Side-chain swaps in a minibinder against a DUF4806 domain-containing protein

The target is a DUF4806 domain-containing protein from Clupeocephala, and the sequence used may represent one domain of it. The site combines an extended, proline-rich loop near the N terminus with neighbouring helices that present both hydrophobic and charged side chains.

Target sequence: MLNLVLKQQAPPLAVSLLEPPAGADFPLKTNEDVDSMNEKLSDSAFMSGVVAMVGDIGGTSLDDATRRMMPYLLSNDLAVQFNLHGRHSKRKFREMRLYDVIYGGLKKNALTQETNHKDAEKALSKWFTGARARGGKRVRPQTQLLQLDDAPTQ

Starting minibinder, 92 residues: QELYYYVMIQSFRMYEAFGKEMKEFEPLYKKLKRLSEIFKNNGGKFSKEDRKEFLKFFREYAQAFKKVGSSKGNYYYLKLDYYEDLLVKANQ

Co-folded model of the target and the binder:
Amino acid sequence: MLNLVLKQQAPPLAVSLLEPPAGADFPLKTNEDVDSMNEKLSDSAFMSGVVAMVGDIGGTSLDDATRRMMPYLLSNDLAVQFNLHGRHSKRKFREMRLYDVIYGGLKKNALTQETNHKDAEKALSKWFTGARARGGKRVRPQTQLLQLDDAPTQ
Amino acid sequence: QELYYYVMIQSFRMYEAFGKEMKEFEPLYKKLKRLSEIFKNNGGKFSKEDRKEFLKFFREYAQAFKKVGSSKGNYYYLKLDYYEDLLVKANQ
């Protein structure tokens, strides 16, 4: 385990994996941000840089790596507007270049390198389903700052 | 052990690349330097108590990057969060 982690970790101090590509401002917060990023990712050099950066976040398994990488790409509020295949009037993640970023990141991680598209799609669908559970946000329906229970109505 | 050494190196790199630009990271950097000297002076090892102290520092360091709220701060936080998970598992 540790040996594999050390092998896949960023190269020694001279490597720029600590620097995001110019114009890679994550997480994306709006649909406009997504559309703009999808256009930027059409450039292969930019795509390669984002893939390397995101893949370096790490993870010990397909599900673990997906759970770590996706919150970097999409804010929780934005993620709930997507699913993998665009069902129920949501945006289709599978057709976006952001999918290629995640897939490329999984392929660069030695612990997830054997992942195929079918497996990546399954892991992503699971993650988007979990995003509906608010991903740990404080503003869940029962704990809203503007909730009526804040007043002494009892 | 070797994971603690690796994680310390990455913590120094993150300070030089980003953390040093922000005043609130100065006390964290001083803690990191002190812990690294303890590690070196003990022949490249941490005692059980030193591991506890390092993990406390490490959580503070990760949270400081998260509080910055920028893309780069979030990126460093996520990398440190993964490293923390590995450190916790290595301690049992």

All structures and effects on binding are computed with a model rather than measured. Below, target residues are labelled as such, and all others belong to the binder. Each mutant is compared with the parent sequence, meaning the best design up to that point.

The starting design engages mainly through helix 4. Ser71 hydrogen-bonds to the target loop, Tyr75 and Leu78 rest against target Ile57 and Tyr72, and Tyr82 lies across target Gly58, Gly59, Thr60 and Arg68. Salt bridges join Lys72 to target Glu19, Lys79 to target Asp56, and both Asp81 and Asp85 to target Arg68. On helix 1, Leu3 and Tyr6 meet the target's N-terminal segment.

The first mutant combines Ala17Ser, Lys66Glu and Ser71Asn, and predicted affinity rises. Asn71 keeps the hydrogen bonds to target Tyr72 and the target Ala24 backbone but gives up the one to target Phe26. Ser17 only grazes the target, and Glu66 has no stable contact. New hydrogen bonds from Lys79 to target Ser16 and from Tyr82 to target Gly59 may contribute to the gain. All three swaps are carried forward.

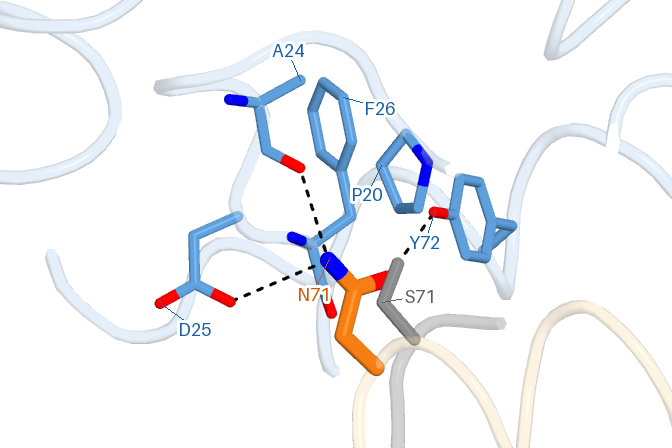
Ser71Asn, with the old side chain in gray, the new one in orange, and target Pro20, Ala24, Asp25, Phe26 and Tyr72 in blue. Each close-up shows one of several predicted models, with close polar atoms joined by dashes; the text goes by what most predictions agree on, which may be fewer bonds.

Together, Gln10Tyr, Leu78Glu and Tyr83Leu rank far worse. The binder cannot be placed reliably, so the new contacts are unknown. Gln10 and Tyr83 are marginal in the parent sequence, whereas Leu78 covers target Ile57 and Tyr72, where burying a carboxylate would plausibly be costly.

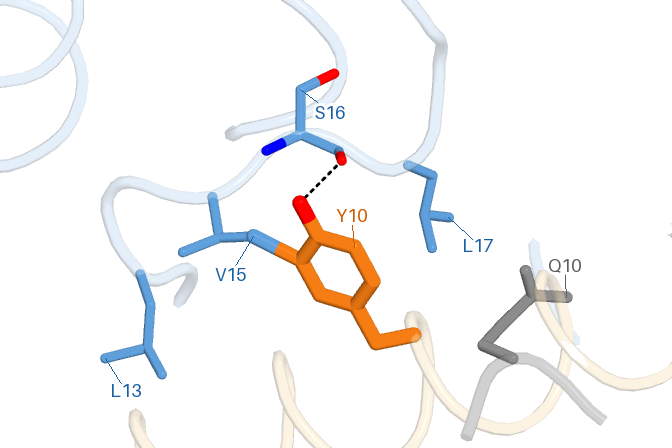
Gln10Tyr beside target Leu13, Val15, Ser16 and Leu17.

A mutant carrying Gln10Asn, Arg13Tyr, Met14Glu and Tyr76Ile is predicted to weaken binding greatly. Tyr13 leans on target Ser16 without the backbone hydrogen bond that arginine makes, and Ile76 loses both the packing and the hydrogen bond to target Leu18. Asn10 and Glu14 offer little contact, and the binder shifts, suggesting a loosened hold on the loop.

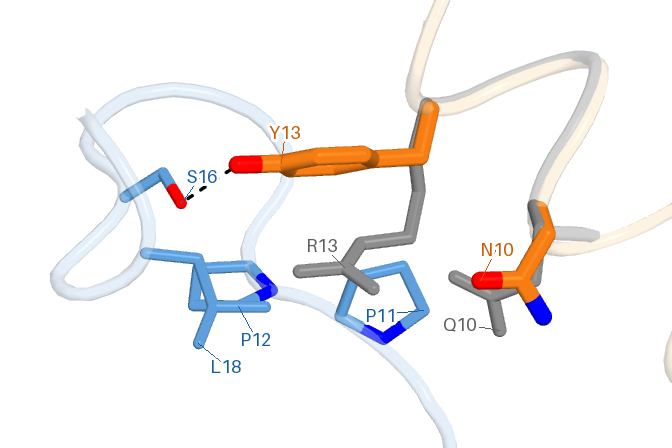
Arg13Tyr and Gln10Asn near target Pro11, Pro12, Ser16 and Leu18, with the old binder overlaid on the new pose.

With Glu2Ser, Asn74Leu, Tyr75Leu and Leu78Ala, the design ranks better. In an adjusted pose, Leu74 sits against target Pro27, which asparagine scarcely reaches. Leu75 forgoes a backbone hydrogen bond to target Met53 but contacts target Pro20 as well as Met53, Ile57 and Tyr72. Ala78 still meets target Ile57, while Ser2 is peripheral. A better nonpolar fit is a likely explanation, though no swap is tested alone. All four enter the parent sequence.

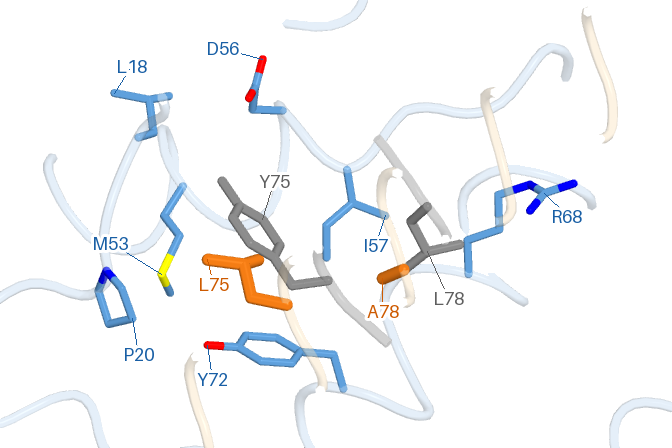
Tyr75Leu and Leu78Ala among target Pro20, Met53, Ile57 and Tyr72.

Pairing Tyr6Asn with Asn71Trp is predicted to be severely damaging, and no dependable complex emerges. Tyr6 normally touches target Gln9, while Asn71 makes hydrogen bonds amid target Pro20, Ala24, Asp25, Phe26 and Tyr72. An indole may be too large for that niche.

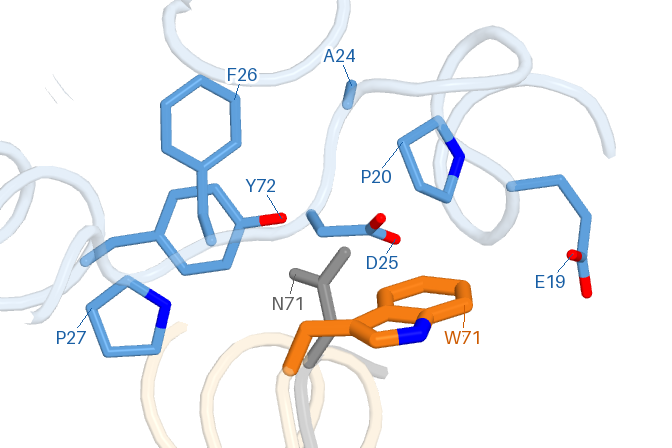
Asn71Trp with target Pro20, Ala24, Asp25, Phe26 and Tyr72.

Gln1Met and Gln10Leu are predicted to strengthen binding. Where Gln10 only brushes target Val15 and Leu17, Leu10 nestles against both, as suits an aliphatic side chain facing a hydrophobic stretch of loop. Ile9 also gains contact with target Val15, and Lys79 bonds to the target Ser16 backbone, although Ser17 loses a hydrogen bond to target Glu19. Met1 makes only glancing contact, so Leu10 seems the likelier contributor. Both swaps are retained.

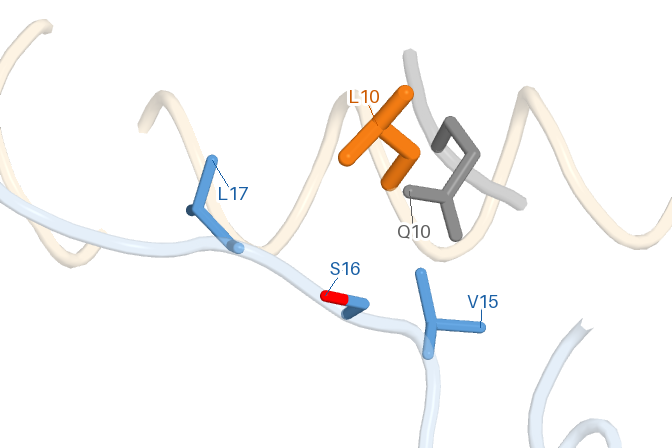
Gln10Leu facing target Val15, Ser16 and Leu17.

On introducing Asn71Thr and Asp81Tyr, predicted affinity falls steeply. Thr71 still bonds to the loop backbone, at target Phe26 instead of Ala24. Tyr81 exchanges the salt bridge to target Arg68 for contact with target Pro141. The lost charge pair is a plausible cause, but a cost from the branched threonine cannot be excluded.

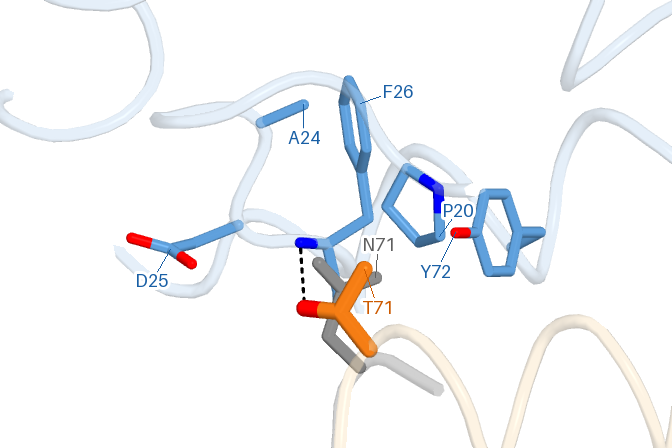
Asn71Thr amid target Pro20, Ala24, Asp25, Phe26 and Tyr72.

The combination of Ile9Leu, Leu10Lys, Leu75Met and Tyr83His ranks much worse. As the binder moves, position 9 loses target Val15, position 10 loses target Leu17, and position 75 loses target Ile57. His83 stays off the interface. Lys10 forms a salt bridge with target Asp56, which apparently does not make up for the missing hydrophobic contacts.

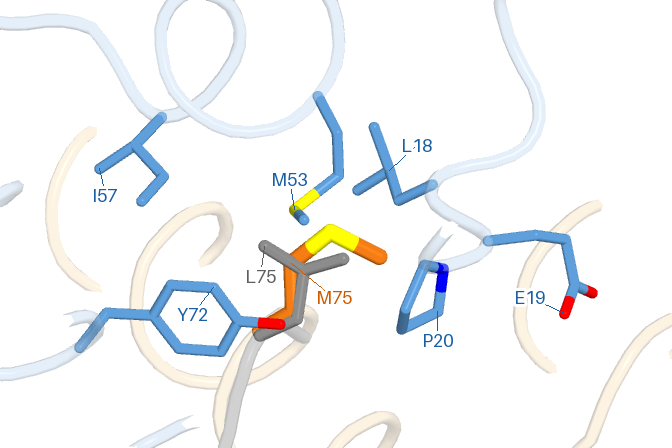
Leu75Met with target Glu19, Pro20, Met53, Ile57 and Tyr72.

Ala78Leu, Leu86Phe and Gln92Leu bring a large drop in predicted affinity. Leu78 regains target Tyr72 and Phe86 reaches target Ala10, Pro11 and Thr60, while Leu92 remains unengaged. The pose changes, however, separating Leu10 from target Val15 and breaking the bond between Lys79 and target Ser16. Added bulk may displace more useful contacts, although earlier parent sequences accommodate Leu78.

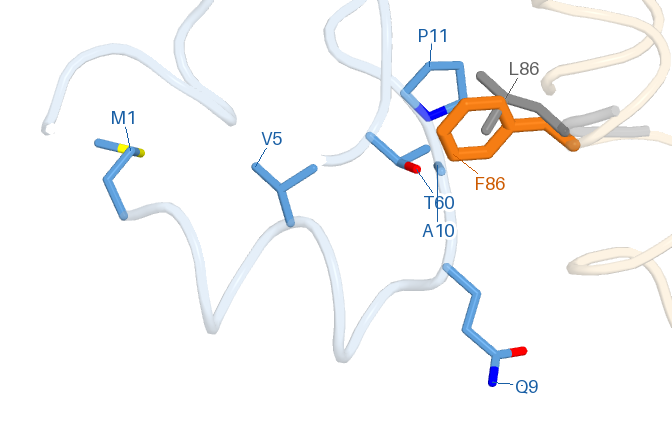
Leu86Phe near target Ala10, Pro11 and Thr60.

Asn71Ser with Lys79Arg is predicted to be tolerated, ranking about the same. Serine bonds to target Tyr72 and to the backbone of target Ala24 and Phe26, filling much the same role as asparagine. In the shifted pose, Arg79 keeps the bond to target Ser16 and touches target Asp56 without a salt bridge. The parent sequence stays as it is.

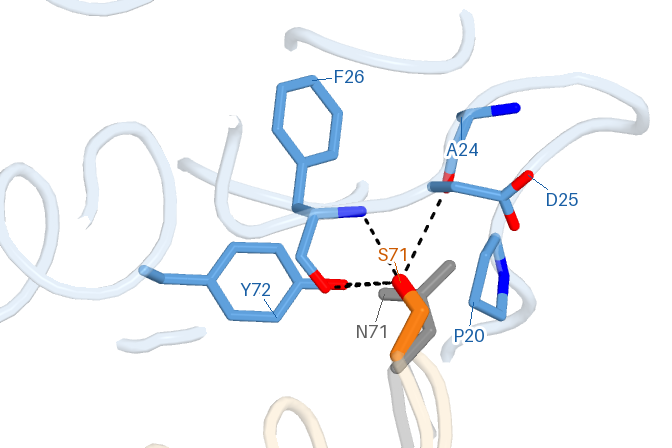
Asn71Ser beside target Ala24, Asp25, Phe26 and Tyr72.

The mutant bearing Ile9Ser, Leu75Val, Asp81Tyr and Tyr82Arg ranks far worse and has no trustworthy docked arrangement. It shortens two hydrophobic contact residues, removes an acidic partner of target Arg68, and puts a positive charge where Tyr82 lies against that arginine. Any of these could contribute.

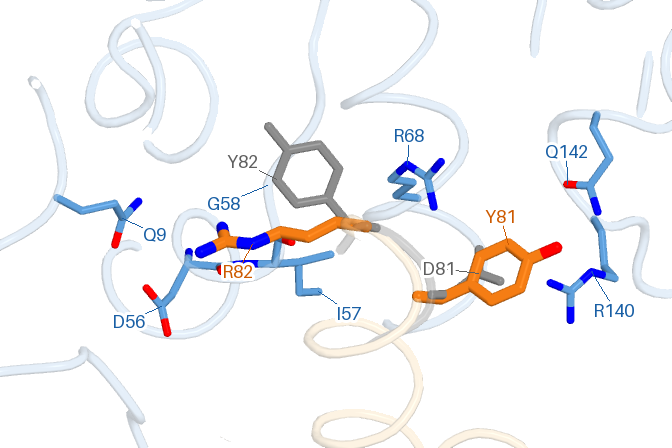
Tyr82Arg and Asp81Tyr, overlaid on the earlier design's pose, near target Asp56, Ile57, Gly58 and Arg68.

For Asn71Leu plus Leu74Ile, predicted binding weakens sharply, and the binder's placement is uncertain. Leucine is close to asparagine in size but cannot make its side-chain hydrogen bonds, which suggests that polarity matters at position 71. Isoleucine might also fit less well against target Pro27.

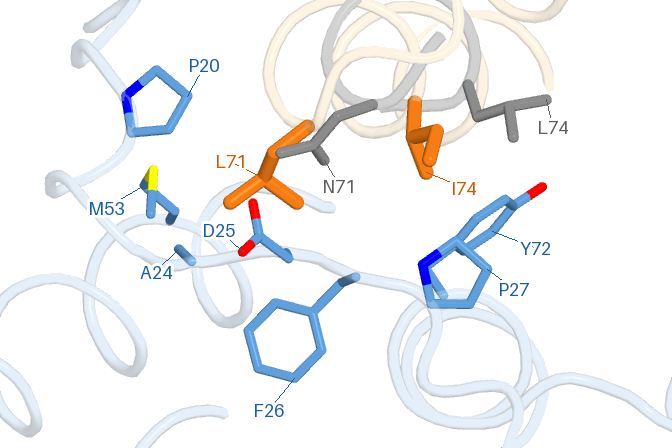
Asn71Leu and Leu74Ile with target Ala24, Phe26, Pro27 and Tyr72.

Tyr5Glu, Leu10Gln, Asn71Ser and Leu75Tyr leave predicted affinity essentially unchanged. Gln10 only skims the residues that leucine packs against, and position 5 stays out of contact. Ser71 remains hydrogen-bonded, while Tyr75 occupies the same pocket as leucine and adds a bond to the target Met53 backbone. Gains and losses may cancel, and the swaps are not adopted.

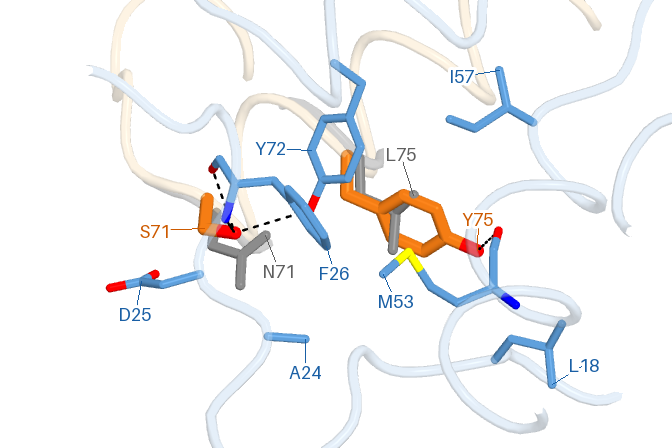
Leu75Tyr and Asn71Ser among target Asp25, Phe26, Met53, Ile57 and Tyr72.

Combining Arg13Phe, Tyr77Asn, Tyr82Arg and Leu86Tyr is predicted to be highly damaging. Phe13 still touches target Val15 but cannot bond to its backbone. Arg82 bonds to the target Asp56 backbone and leaves target Gly59, Thr60 and Arg68, perhaps repelled by that arginine. Tyr86 meets target Thr60, and Asn77 has no lasting contact. The binder also shifts, drawing Tyr6 and Ile9 off target Val15.

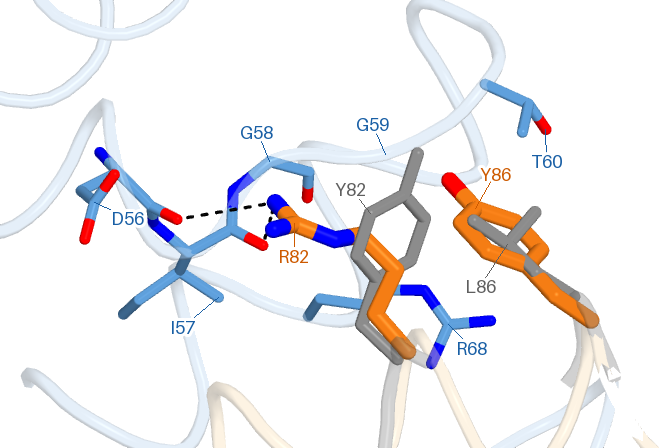
Tyr82Arg and Leu86Tyr near target Asp56, Gly58, Thr60 and Arg68, with the old binder overlaid on the new pose.

With Arg13Phe, Ala78Trp, Lys79Trp and Tyr82Ser, the design ranks far below the parent sequence. No reliable structure is available to explain this. The tryptophans may crowd target Asp56 and Ile57, and the swaps remove both the Lys79 charge and the Tyr82 ring.

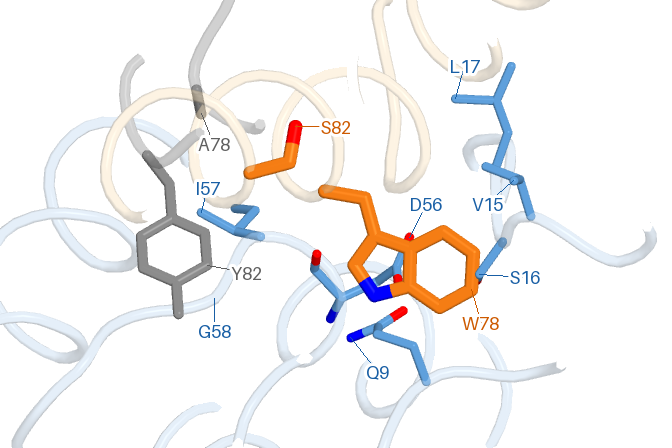
Tyr82Ser and Ala78Trp, overlaid on the earlier design's pose, beside target Asp56, Ile57 and Gly58.

Arg13Val and Tyr82His lower predicted affinity. In an altered pose, Val13 retains target Leu17 but loses its packing and hydrogen bond with target Val15, and Leu10 slips off target Leu17. His82 keeps most of the tyrosine's contacts, apart from target Thr60, and bonds to the target Gly59 backbone. Preserving a flat ring may be why the decline is milder than in mutants with arginine or serine here.

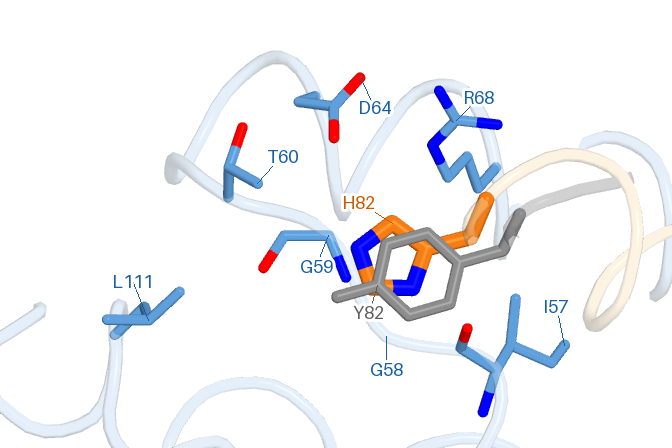
Tyr82His against target Gly58, Gly59, Thr60 and Arg68.

The best design overall ranks far better than the start and carries Gln1Met, Glu2Ser, Gln10Leu, Ala17Ser, Lys66Glu, Ser71Asn, Asn74Leu, Tyr75Leu and Leu78Ala. Its interface is predicted with confidence.

Final sequence: MSLYYYVMILSFRMYESFGKEMKEFEPLYKKLKRLSEIFKNNGGKFSKEDRKEFLKFFREYAQAFEKVGSNKGLLYYAKLDYYEDLLVKANQ

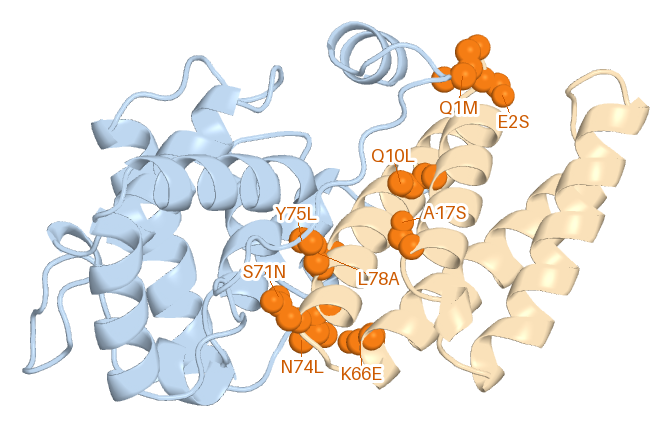
The final complex, with the target in pale blue, the binder in pale orange and side chains that differ from the start as orange spheres.

Because every mutant carries several swaps, preferences at single positions are inferences. On helix 4, the predictions favor a small hydrogen-bonding residue, asparagine or serine, at position 71, followed by a hydrophobic patch: Leu74 on target Pro27, leucine or tyrosine at 75 between target Pro20, Met53, Ile57 and Tyr72, and a compact Ala78. They also favor Tyr82 over target Gly58 and Gly59, a basic residue at 79 near target Asp56, and acidic residues facing target Arg68. On helix 1, they favor Ile9 and Leu10 along the target's Val15 to Leu17 stretch, with Arg13 bonding to its backbone. They disfavor combinations that put a large nonpolar residue at 71, place glutamate or tryptophan at 78, or replace Arg13, Asp81 or Tyr82, even when new contacts appear in exchange.